Researcher: The target is small ribosomal subunit protein uS8 from Nitrosopumilus maritimus: MPATNILANLFVTLYNNETRRKGECTILPTSKLGIEVLKTLQKDGYIGEFEHIDDKRGGKFKIKLLAKITKCGAISPRFKVKTDEFNNWEQQYLPAYDRGMLLVTTNQGVMSHHEATQKGIGGFLIGYVY

The starting antibody Fv, with heavy (HC) and light (LC) chains each numbered sequentially, is: VH: QVQLQESGPGLVKPSETLSLTCTVSGFSLKLLIIHWVRQAPGKGLEWLGVILSSGSKAYNTPFTSRLTISVDTSKNQFSLKLSSVTAADTAVYYCARQLKLAFDHWGQGTLVTVSS VL: EIVLTQSPDFQSVTPKEKVTITCRASQSVINDLHWYQQKPDQSPKLLIKHASTLVSGIPSRFSGSGSGTDFTLTINSLEAEDAATYYCQQSFDGPLTFGQGTKLEIK

Structure prediction before any mutation:
Amino acid sequence: MPATNILANLFVTLYNNETRRKGECTILPTSKLGIEVLKTLQKDGYIGEFEHIDDKRGGKFKIKLLAKITKCGAISPRFKVKTDEFNNWEQQYLPAYDRGMLLVTTNQGVMSHHEATQKGIGGFLIGYVY
Amino acid sequence: QVQLQESGPGLVKPSETLSLTCTVSGFSLKLLIIHWVRQAPGKGLEWLGVILSSGSKAYNTPFTSRLTISVDTSKNQFSLKLSSVTAADTAVYYCARQLKLAFDHWGQGTLVTVSS
Amino acid sequence: EIVLTQSPDFQSVTPKEKVTITCRASQSVINDLHWYQQKPDQSPKLLIKHASTLVSGIPSRFSGSGSGTDFTLTINSLEAEDAATYYCQQSFDGPLTFGQGTKLEIK
Repeated sequence: MPATNILANLFVTLYNNETRRKGECTILPTSKLGIEVLKTLQKDGYIGEFEHIDDKRGGKFKIKLLAKITKCGAISPRFKVKTDEFNNWEQQYLPAYDRGMLLVTTNQGVMSHHEATQKGIGGFLIGYVY
Repeated sequence: QVQLQESGPGLVKPSETLSLTCTVSGFSLKLLIIHWVRQAPGKGLEWLGVILSSGSKAYNTPFTSRLTISVDTSKNQFSLKLSSVTAADTAVYYCARQLKLAFDHWGQGTLVTVSS
Repeated sequence: EIVLTQSPDFQSVTPKEKVTITCRASQSVINDLHWYQQKPDQSPKLLIKHASTLVSGIPSRFSGSGSGTDFTLTINSLEAEDAATYYCQQSFDGPLTFGQGTKLEIK
């Protein structure tokens, strides 16, 4: 089996359930990174509350959907990005400068590119949402 | 307008290193995302890897031990080296620019033949 | 890795007829699926990006549709210059992959 990007599955599930206008969905992330992504999405208002369920088989998340996601996805490969490069990456993934966010993993955790810019830190691009 | 041009020797002996250069001109962006793609005669397209003008890069898994992609930003040149070549590496090699996830500009390609 | 399977591999078509080419992904790529045209001895040329967005300068007889795993390239009223090989390509997850190609010939 080829390695599956755990974030790719998370984003496909969010996208599919948002486009079907469901009020909630269940996602099977197995990583600390997935939890950090969900926290960042919630912080910026793209999803509502979510509940981690430890089923001893990798865990599950039940996620409240807010109809705020038009598109999302993982970024692969995970490019290293400097703070002065975020604008160019916005052009690659986002419809406009003031619409949406890039998800960045940094030495201070997962955050939006807006927060990373404000803190003056770079990291690796892992996903996007708008 | 953005223009990409591949260059390098057309003939490489087996077990040697294939070395190519992609020269990019006419661009207005500071950050370039350049992919390398090859096509064996009569066959489909195969992605080799990607490099940013910042030097960040990634390789397709089968090539990680033999492939080196690099950039010289002072010359707007992107380089590819593929070591230990065999006849299976005979192909047309392309460089292509990514914009909005798609390859919107391609070089004309350069044929590299691996033969004794 | 995401495998893209095109259908058909080859099609011979009369001018002015409608042509459909399909691309099926082994897993969802949402809409990160692009179509390229390659004429003999030429580089690939981008036709459709993100499943359905027609690239500037491409004739309106080309269109794309689909999302998730099933995608279609349509050429309405085929022209002689459309004889080429067509490739789908996904940019959703690395490694980036192409379909095997669909060769169109004109009768």

Modeller: All structures and binding effects here are computed estimates that still need experimental confirmation.

Researcher: HC Lys100 in CDR-H3 hydrogen-bonds to target Gln91, Gln92 and Leu94, while LC Phe92 in CDR-L3 rests against target Ala8 and Val12. What does HC K100L + LC F92V do to the interaction?

Modeller: It is predicted to loosen it, so the starting sequence remains the working design. No reliable binding arrangement emerges. Valine may be too short to cover that hydrophobic patch, but neither substitution is isolated.

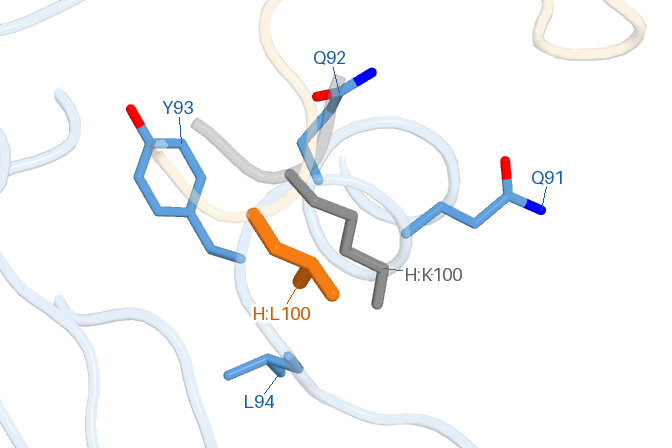
HC K100L is shown with the old side chain gray, the new one orange, and target Gln91, Gln92, Tyr93 and Leu94 blue. Dashes in these pictures mark polar contacts in a single prediction; the text goes by what most predictions agree on, which may be fewer bonds.

Researcher: HC L31I+K100H changes that lysine and a CDR-H1 leucine touching target Asn88 and Trp89. Does this variant bind less well than the working design?

Modeller: Yes, less well in the prediction, so it is dropped. HC Ile31 contacts target Asn88 but not Trp89. HC His100 keeps the bond to target Gln92 and loses those to Gln91 and Leu94. Together, these losses may outweigh new CDR-H2 contacts with target Phe79 and Glu85.

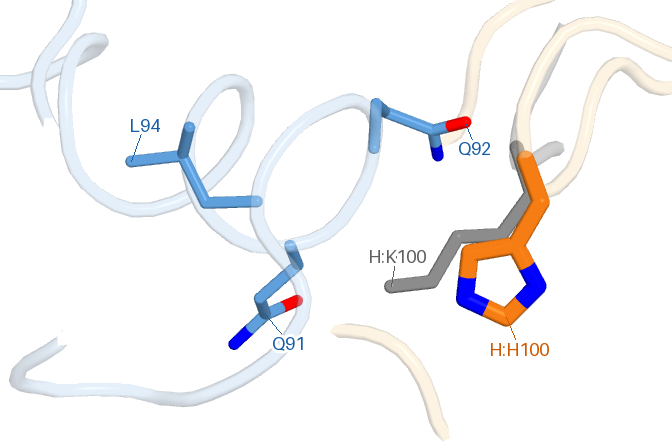
HC K100H is shown with target Gln91, Gln92 and Leu94.

Researcher: HC Leu101 in CDR-H3 lies against target Tyr93. Can you tell me whether HC L101H improves or worsens binding?

Modeller: Neither; it looks neutral in the model, and leucine stays. Histidine still meets target Tyr93 and also reaches Tyr128, suggesting that its ring can substitute for leucine against these aromatics.

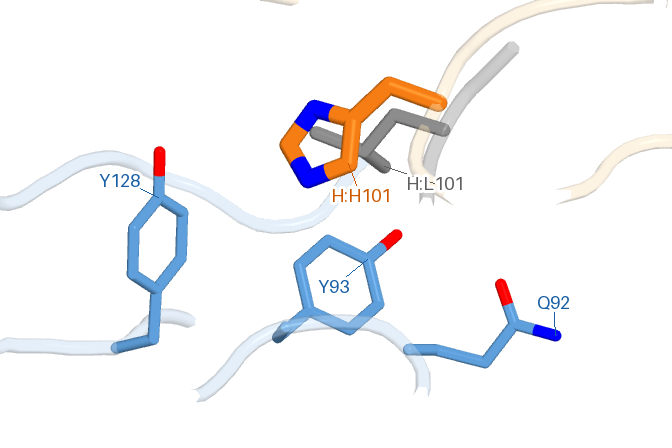
HC L101H is shown with target Gln92, Tyr93 and Tyr128.

Researcher: HC Leu52 in CDR-H2 touches target Phe79 and Trp89, and LC Asp93 in CDR-L3 hydrogen-bonds to target Ser76. How do you rate HC L52A + LC D93S?

Modeller: Most likely beneficial, with a large predicted gain, so this becomes the working design. Alanine still touches both aromatics, and HC Ser56 now meets target Phe79. LC Ser93 has no stable contact. A smaller side chain may relieve crowding at the aromatics, or removing aspartate may avoid the cost of partly burying a charge. The pair cannot distinguish these explanations.

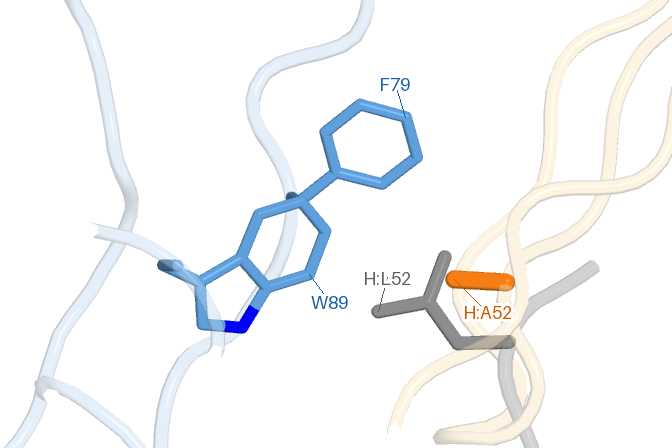
HC L52A is shown with target Phe79 and Trp89.

Researcher: HC Lys57 in CDR-H2 only grazes target Pro77. Say what HC K57T does to the interaction.

Modeller: Nothing notable; the modelled interaction holds, and lysine stays. Threonine is just as peripheral, which probably explains why losing the charge matters little.

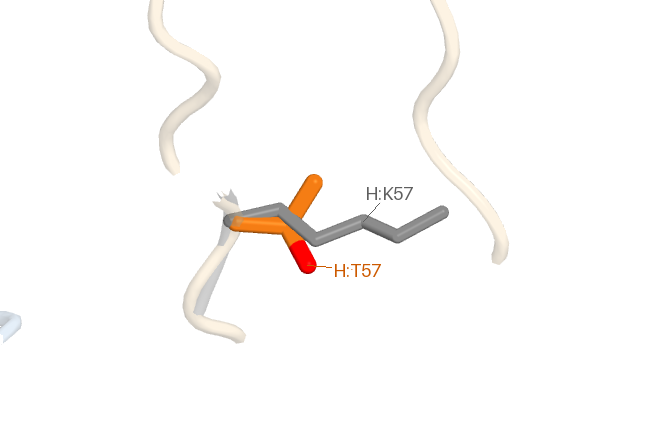
HC K57T is shown with no target residue close enough to draw.

Researcher: HC Ala58 in CDR-H2 touches target Pro77, and HC Lys100 bonds to the backbone of target Gln91 and Leu94. Does HC A58Q+K100L bind less well than the working design?

Modeller: No, it is predicted to bind about as well, though it is not adopted. Glutamine keeps the proline contact, while leucine trades those hydrogen bonds for packing against target Gln92. The lysine therefore seems replaceable here, which casts some suspicion on LC F92V in the first variant.

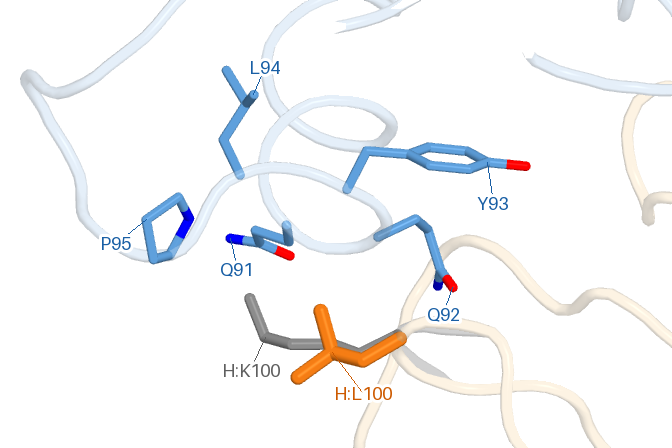
HC K100L is shown with target Gln91 through Pro95.

Researcher: HC Leu31 still sits against target Asn88 and Trp89. Does HC L31I alone improve or worsen binding?

Modeller: It slightly improves predicted binding and is carried forward. Isoleucine keeps both contacts, reaches target Glu85 and bonds through its backbone to target Gln92. HC Ile33 also gains contact with target Phe79. Branching nearer the backbone may seat the loop better on this helix. The earlier pairing with HC K100H had a different background and says little about isoleucine alone.

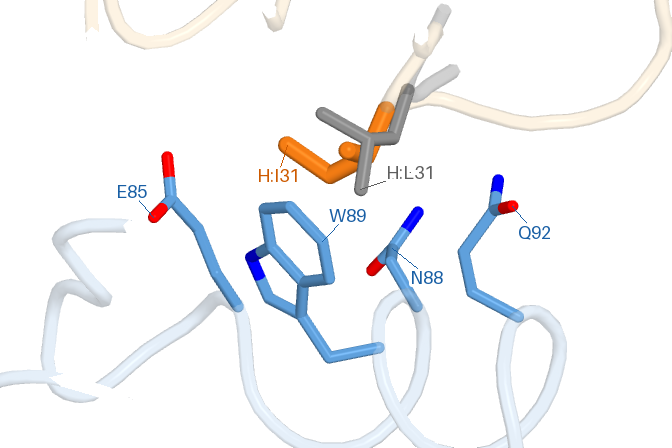
HC L31I is shown with target Glu85, Asn88, Trp89 and Gln92.

Researcher: HC Ile33 in CDR-H1 contacts target Phe79, Trp89 and Gln92, and HC Gln98 in CDR-H3 brushes target Gln92 and Tyr93. LC Ser91 and Ser93 in CDR-L3 make no lasting contact. Rate HC I33L+Q98N + LC S91T+S93W.

Modeller: Beneficial, the prediction says, and all four enter the working design. LC Trp93 now spans target Thr4, Ala8, Ala74 and Ser76. HC Leu33 keeps the same three partners, HC Asn98 remains marginal, and LC Thr91 has no stable contact. The broad indole ring covering small residues is a plausible source of the gain, although the credit belongs to the set.

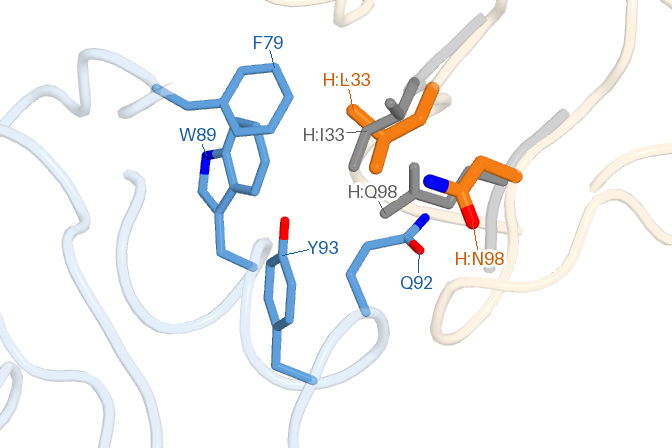
HC I33L+Q98N is shown with target Phe79, Trp89, Gln92 and Tyr93.

Researcher: HC Ser56 in CDR-H2 touches target Phe79 and hydrogen-bonds to the backbone of target Lys80. What does HC S56E do to the interaction?

Modeller: It loosens the computed interaction, so serine stays. Glutamate lies against target Lys80 without forming a salt bridge, and both original contacts disappear. A short hydroxyl side chain apparently suits this loop better than a long acidic one, even beside a positive charge.

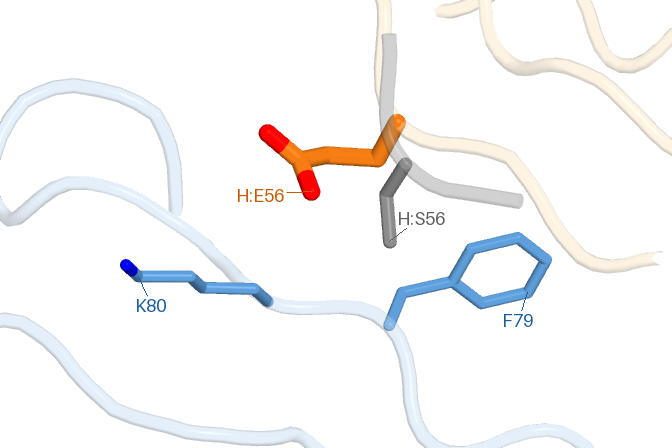
HC S56E is shown with target Phe79 and Lys80.

Researcher: LC Asp32 in CDR-L1 forms a salt bridge with target Lys71. Does the LC D32T variant bind less well?

Modeller: No, it is expected to bind about equally, and aspartate is retained. Threonine hydrogen-bonds to the same lysine, so a neutral polar partner may be enough.

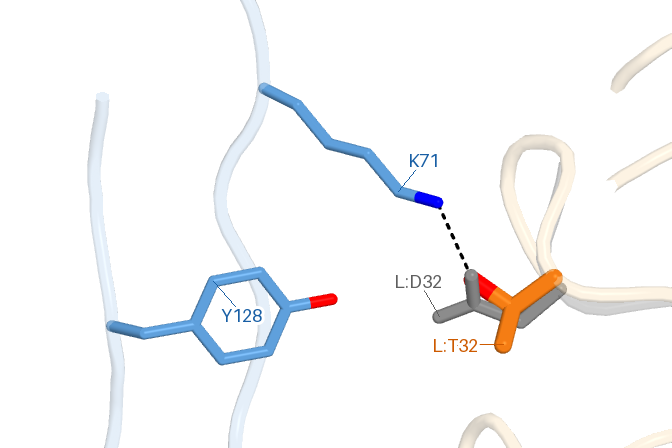
LC D32T is shown with target Lys71 and Tyr128.

Researcher: HC Leu33 sits among target Phe79, Trp89 and Gln92, while HC Asn98 hardly reaches that glutamine. Does HC L33W+N98Q improve or worsen binding?

Modeller: It greatly worsens predicted binding and is discarded. HC Gln98 gains a backbone hydrogen bond to target Gln92, but HC Trp33 exchanges target Phe79 for Asn88, and HC Ile31 loses its hold on target Trp89 and Gln92. Since earlier working designs had HC Gln98, the likelier cause is tryptophan's bulk displacing CDR-H1.

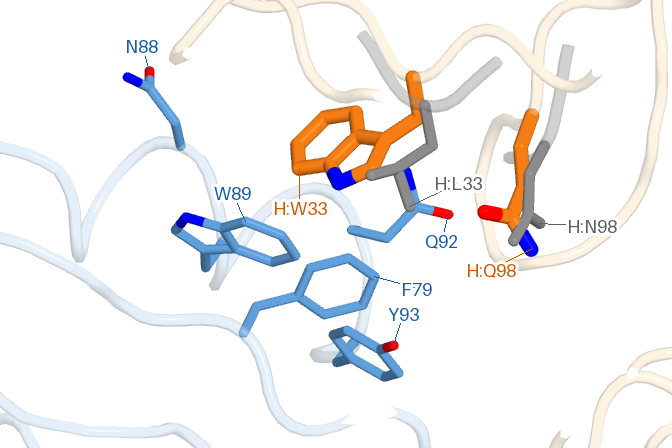
HC L33W+N98Q is shown with target Phe79, Asn88, Trp89, Gln92 and Tyr93.

Researcher: HC Ile31 contacts target Asn88, Trp89 and Gln92, and LC Ile30 in CDR-L1 contacts target Val12, Tyr15 and Lys71. How would you rate HC I31D + LC I30Y?

Modeller: Most likely very harmful, by the prediction, so both isoleucines stay. The model cannot place the antibody confidently, leaving no contacts to interpret. A charge beside target Trp89 or a bulky ring against the helix bearing target Val12 could each be responsible.

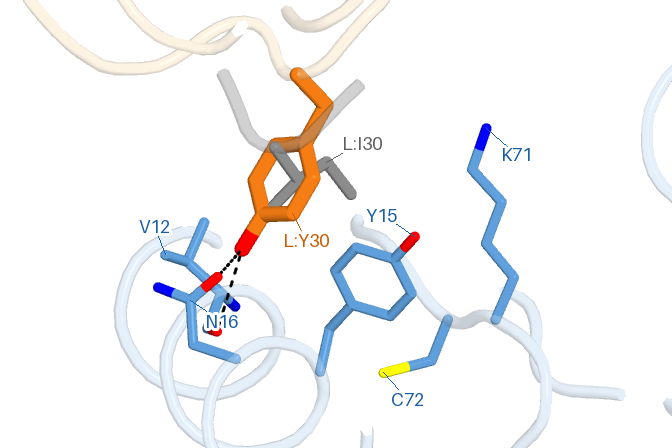
LC I30Y is shown with target Val12, Tyr15, Asn16, Lys71 and Cys72.

Researcher: HC Lys30 in CDR-H1 leans on target Asn88. Say what HC K30S does to the interaction.

Modeller: The predicted interaction holds, and the working design is unchanged. Serine keeps that contact and adds a backbone hydrogen bond to target Gln91, suggesting that neither length nor charge is essential here.

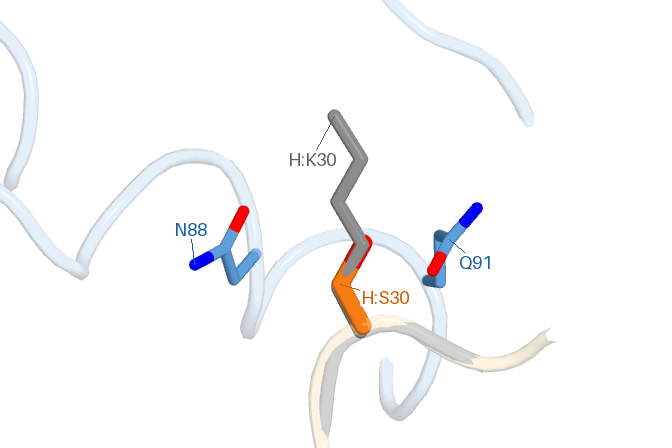
HC K30S is shown with target Asn88 and Gln91.

Researcher: HC Asn98 makes only glancing contact with target Gln92. Does HC N98M bind less well than the working design?

Modeller: No, about as well in the model, and asparagine stays. Methionine also just skims that glutamine, so there is probably little contact for the change in polarity to affect.

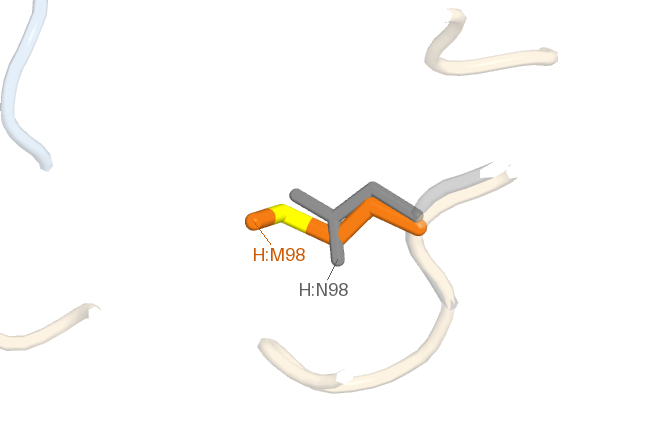
HC N98M is shown with no target residue near enough to draw.

Researcher: HC Lys30 touches target Asn88, and HC Lys100 bonds to target Gln91, Gln92 and Leu94. HC Leu32 in CDR-H1 and HC Phe103 in CDR-H3 have no consistent target partner. Does HC K30R+L32P+K100H+F103L improve or worsen binding?

Modeller: Neither; the computed effect looks neutral, and none is kept. HC Arg30 scarcely meets target Asn88, while HC Pro32 and Leu103 still lack partners. HC His100 bonds to the backbone of target Gln91 and touches Gln92. New CDR-L3 packing on target Asn9, Phe11 and Val12 may offset contacts lost by HC Ile31.

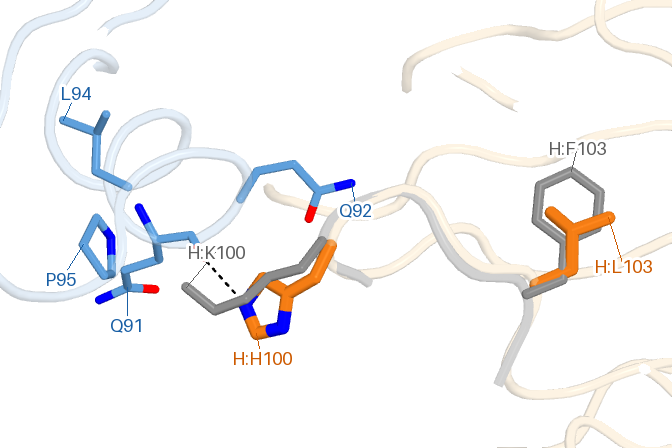
HC K100H+F103L is shown with target Gln91, Gln92, Leu94 and Pro95.

Researcher: Rate HC I31Y+K100F, which replaces that same hydrogen-bonding lysine and the isoleucine against target Asn88, Trp89 and Gln92.

Modeller: Most likely neutral for predicted binding, so it is not adopted. Tyrosine hydrogen-bonds to target Asn88 but loses the other two partners. Phenylalanine lies along target Gln92, Tyr93, Leu94 and Pro95, and this wider packing may compensate for the lost bonds.

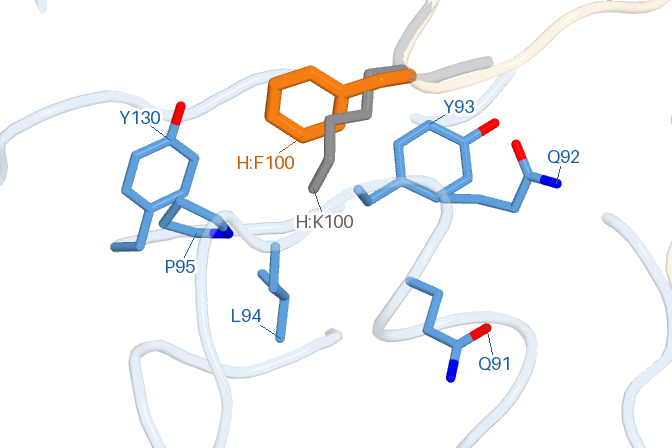
HC K100F is shown with target Gln91 through Pro95 and Tyr130.

Researcher: Which design is best overall?

Modeller: The one carrying HC L31I+I33L+L52A+Q98N + LC S91T+D93W relative to the start. It is predicted to bind far better, with a confidently modelled interface. Its sequence is: VH: QVQLQESGPGLVKPSETLSLTCTVSGFSLKILLIHWVRQAPGKGLEWLGVIASSGSKAYNTPFTSRLTISVDTSKNQFSLKLSSVTAADTAVYYCARNLKLAFDHWGQGTLVTVSS VL: EIVLTQSPDFQSVTPKEKVTITCRASQSVINDLHWYQQKPDQSPKLLIKHASTLVSGIPSRFSGSGSGTDFTLTINSLEAEDAATYYCQQTFWGPLTFGQGTKLEIK

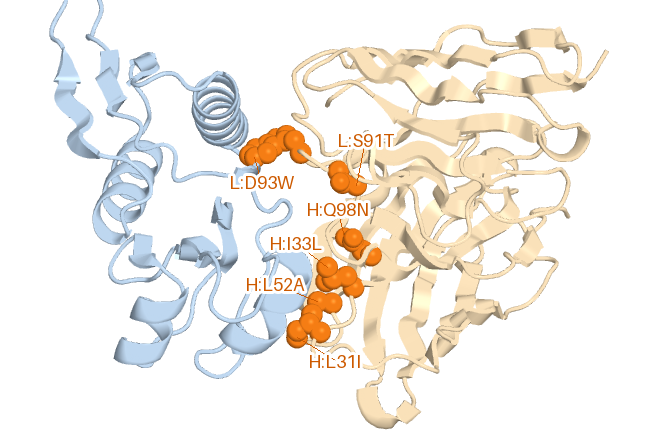
The whole final complex is shown with the target pale blue, the binder pale orange and side chains that differ from the start as orange spheres.

Researcher: What does this target want from a binder?

Modeller: The predictions favor carefully sized side chains on two patches. Around target Phe79, Trp89 and Gln92, they favor medium aliphatic residues, HC Ile31 and Leu33, beside small HC Ala52, with HC Ser56 bonding to the target backbone. Around target Ala8, Val12 and Tyr15, they favor hydrophobic cover from LC Ile30, Phe92 and Trp93, with a polar partner for target Lys71 at LC position 32.

HC positions 30, 57, 58, 98 and 101 appear tolerant. HC position 100 can trade hydrogen bonds for packing in the improved designs, although both pairs that change it in the starting design fare worse.

The predictions argue against glutamate at HC position 56. They also discourage tryptophan at HC 33, aspartate at HC 31, tyrosine at LC 30 and valine at LC 92, though each of those four is seen only alongside another substitution.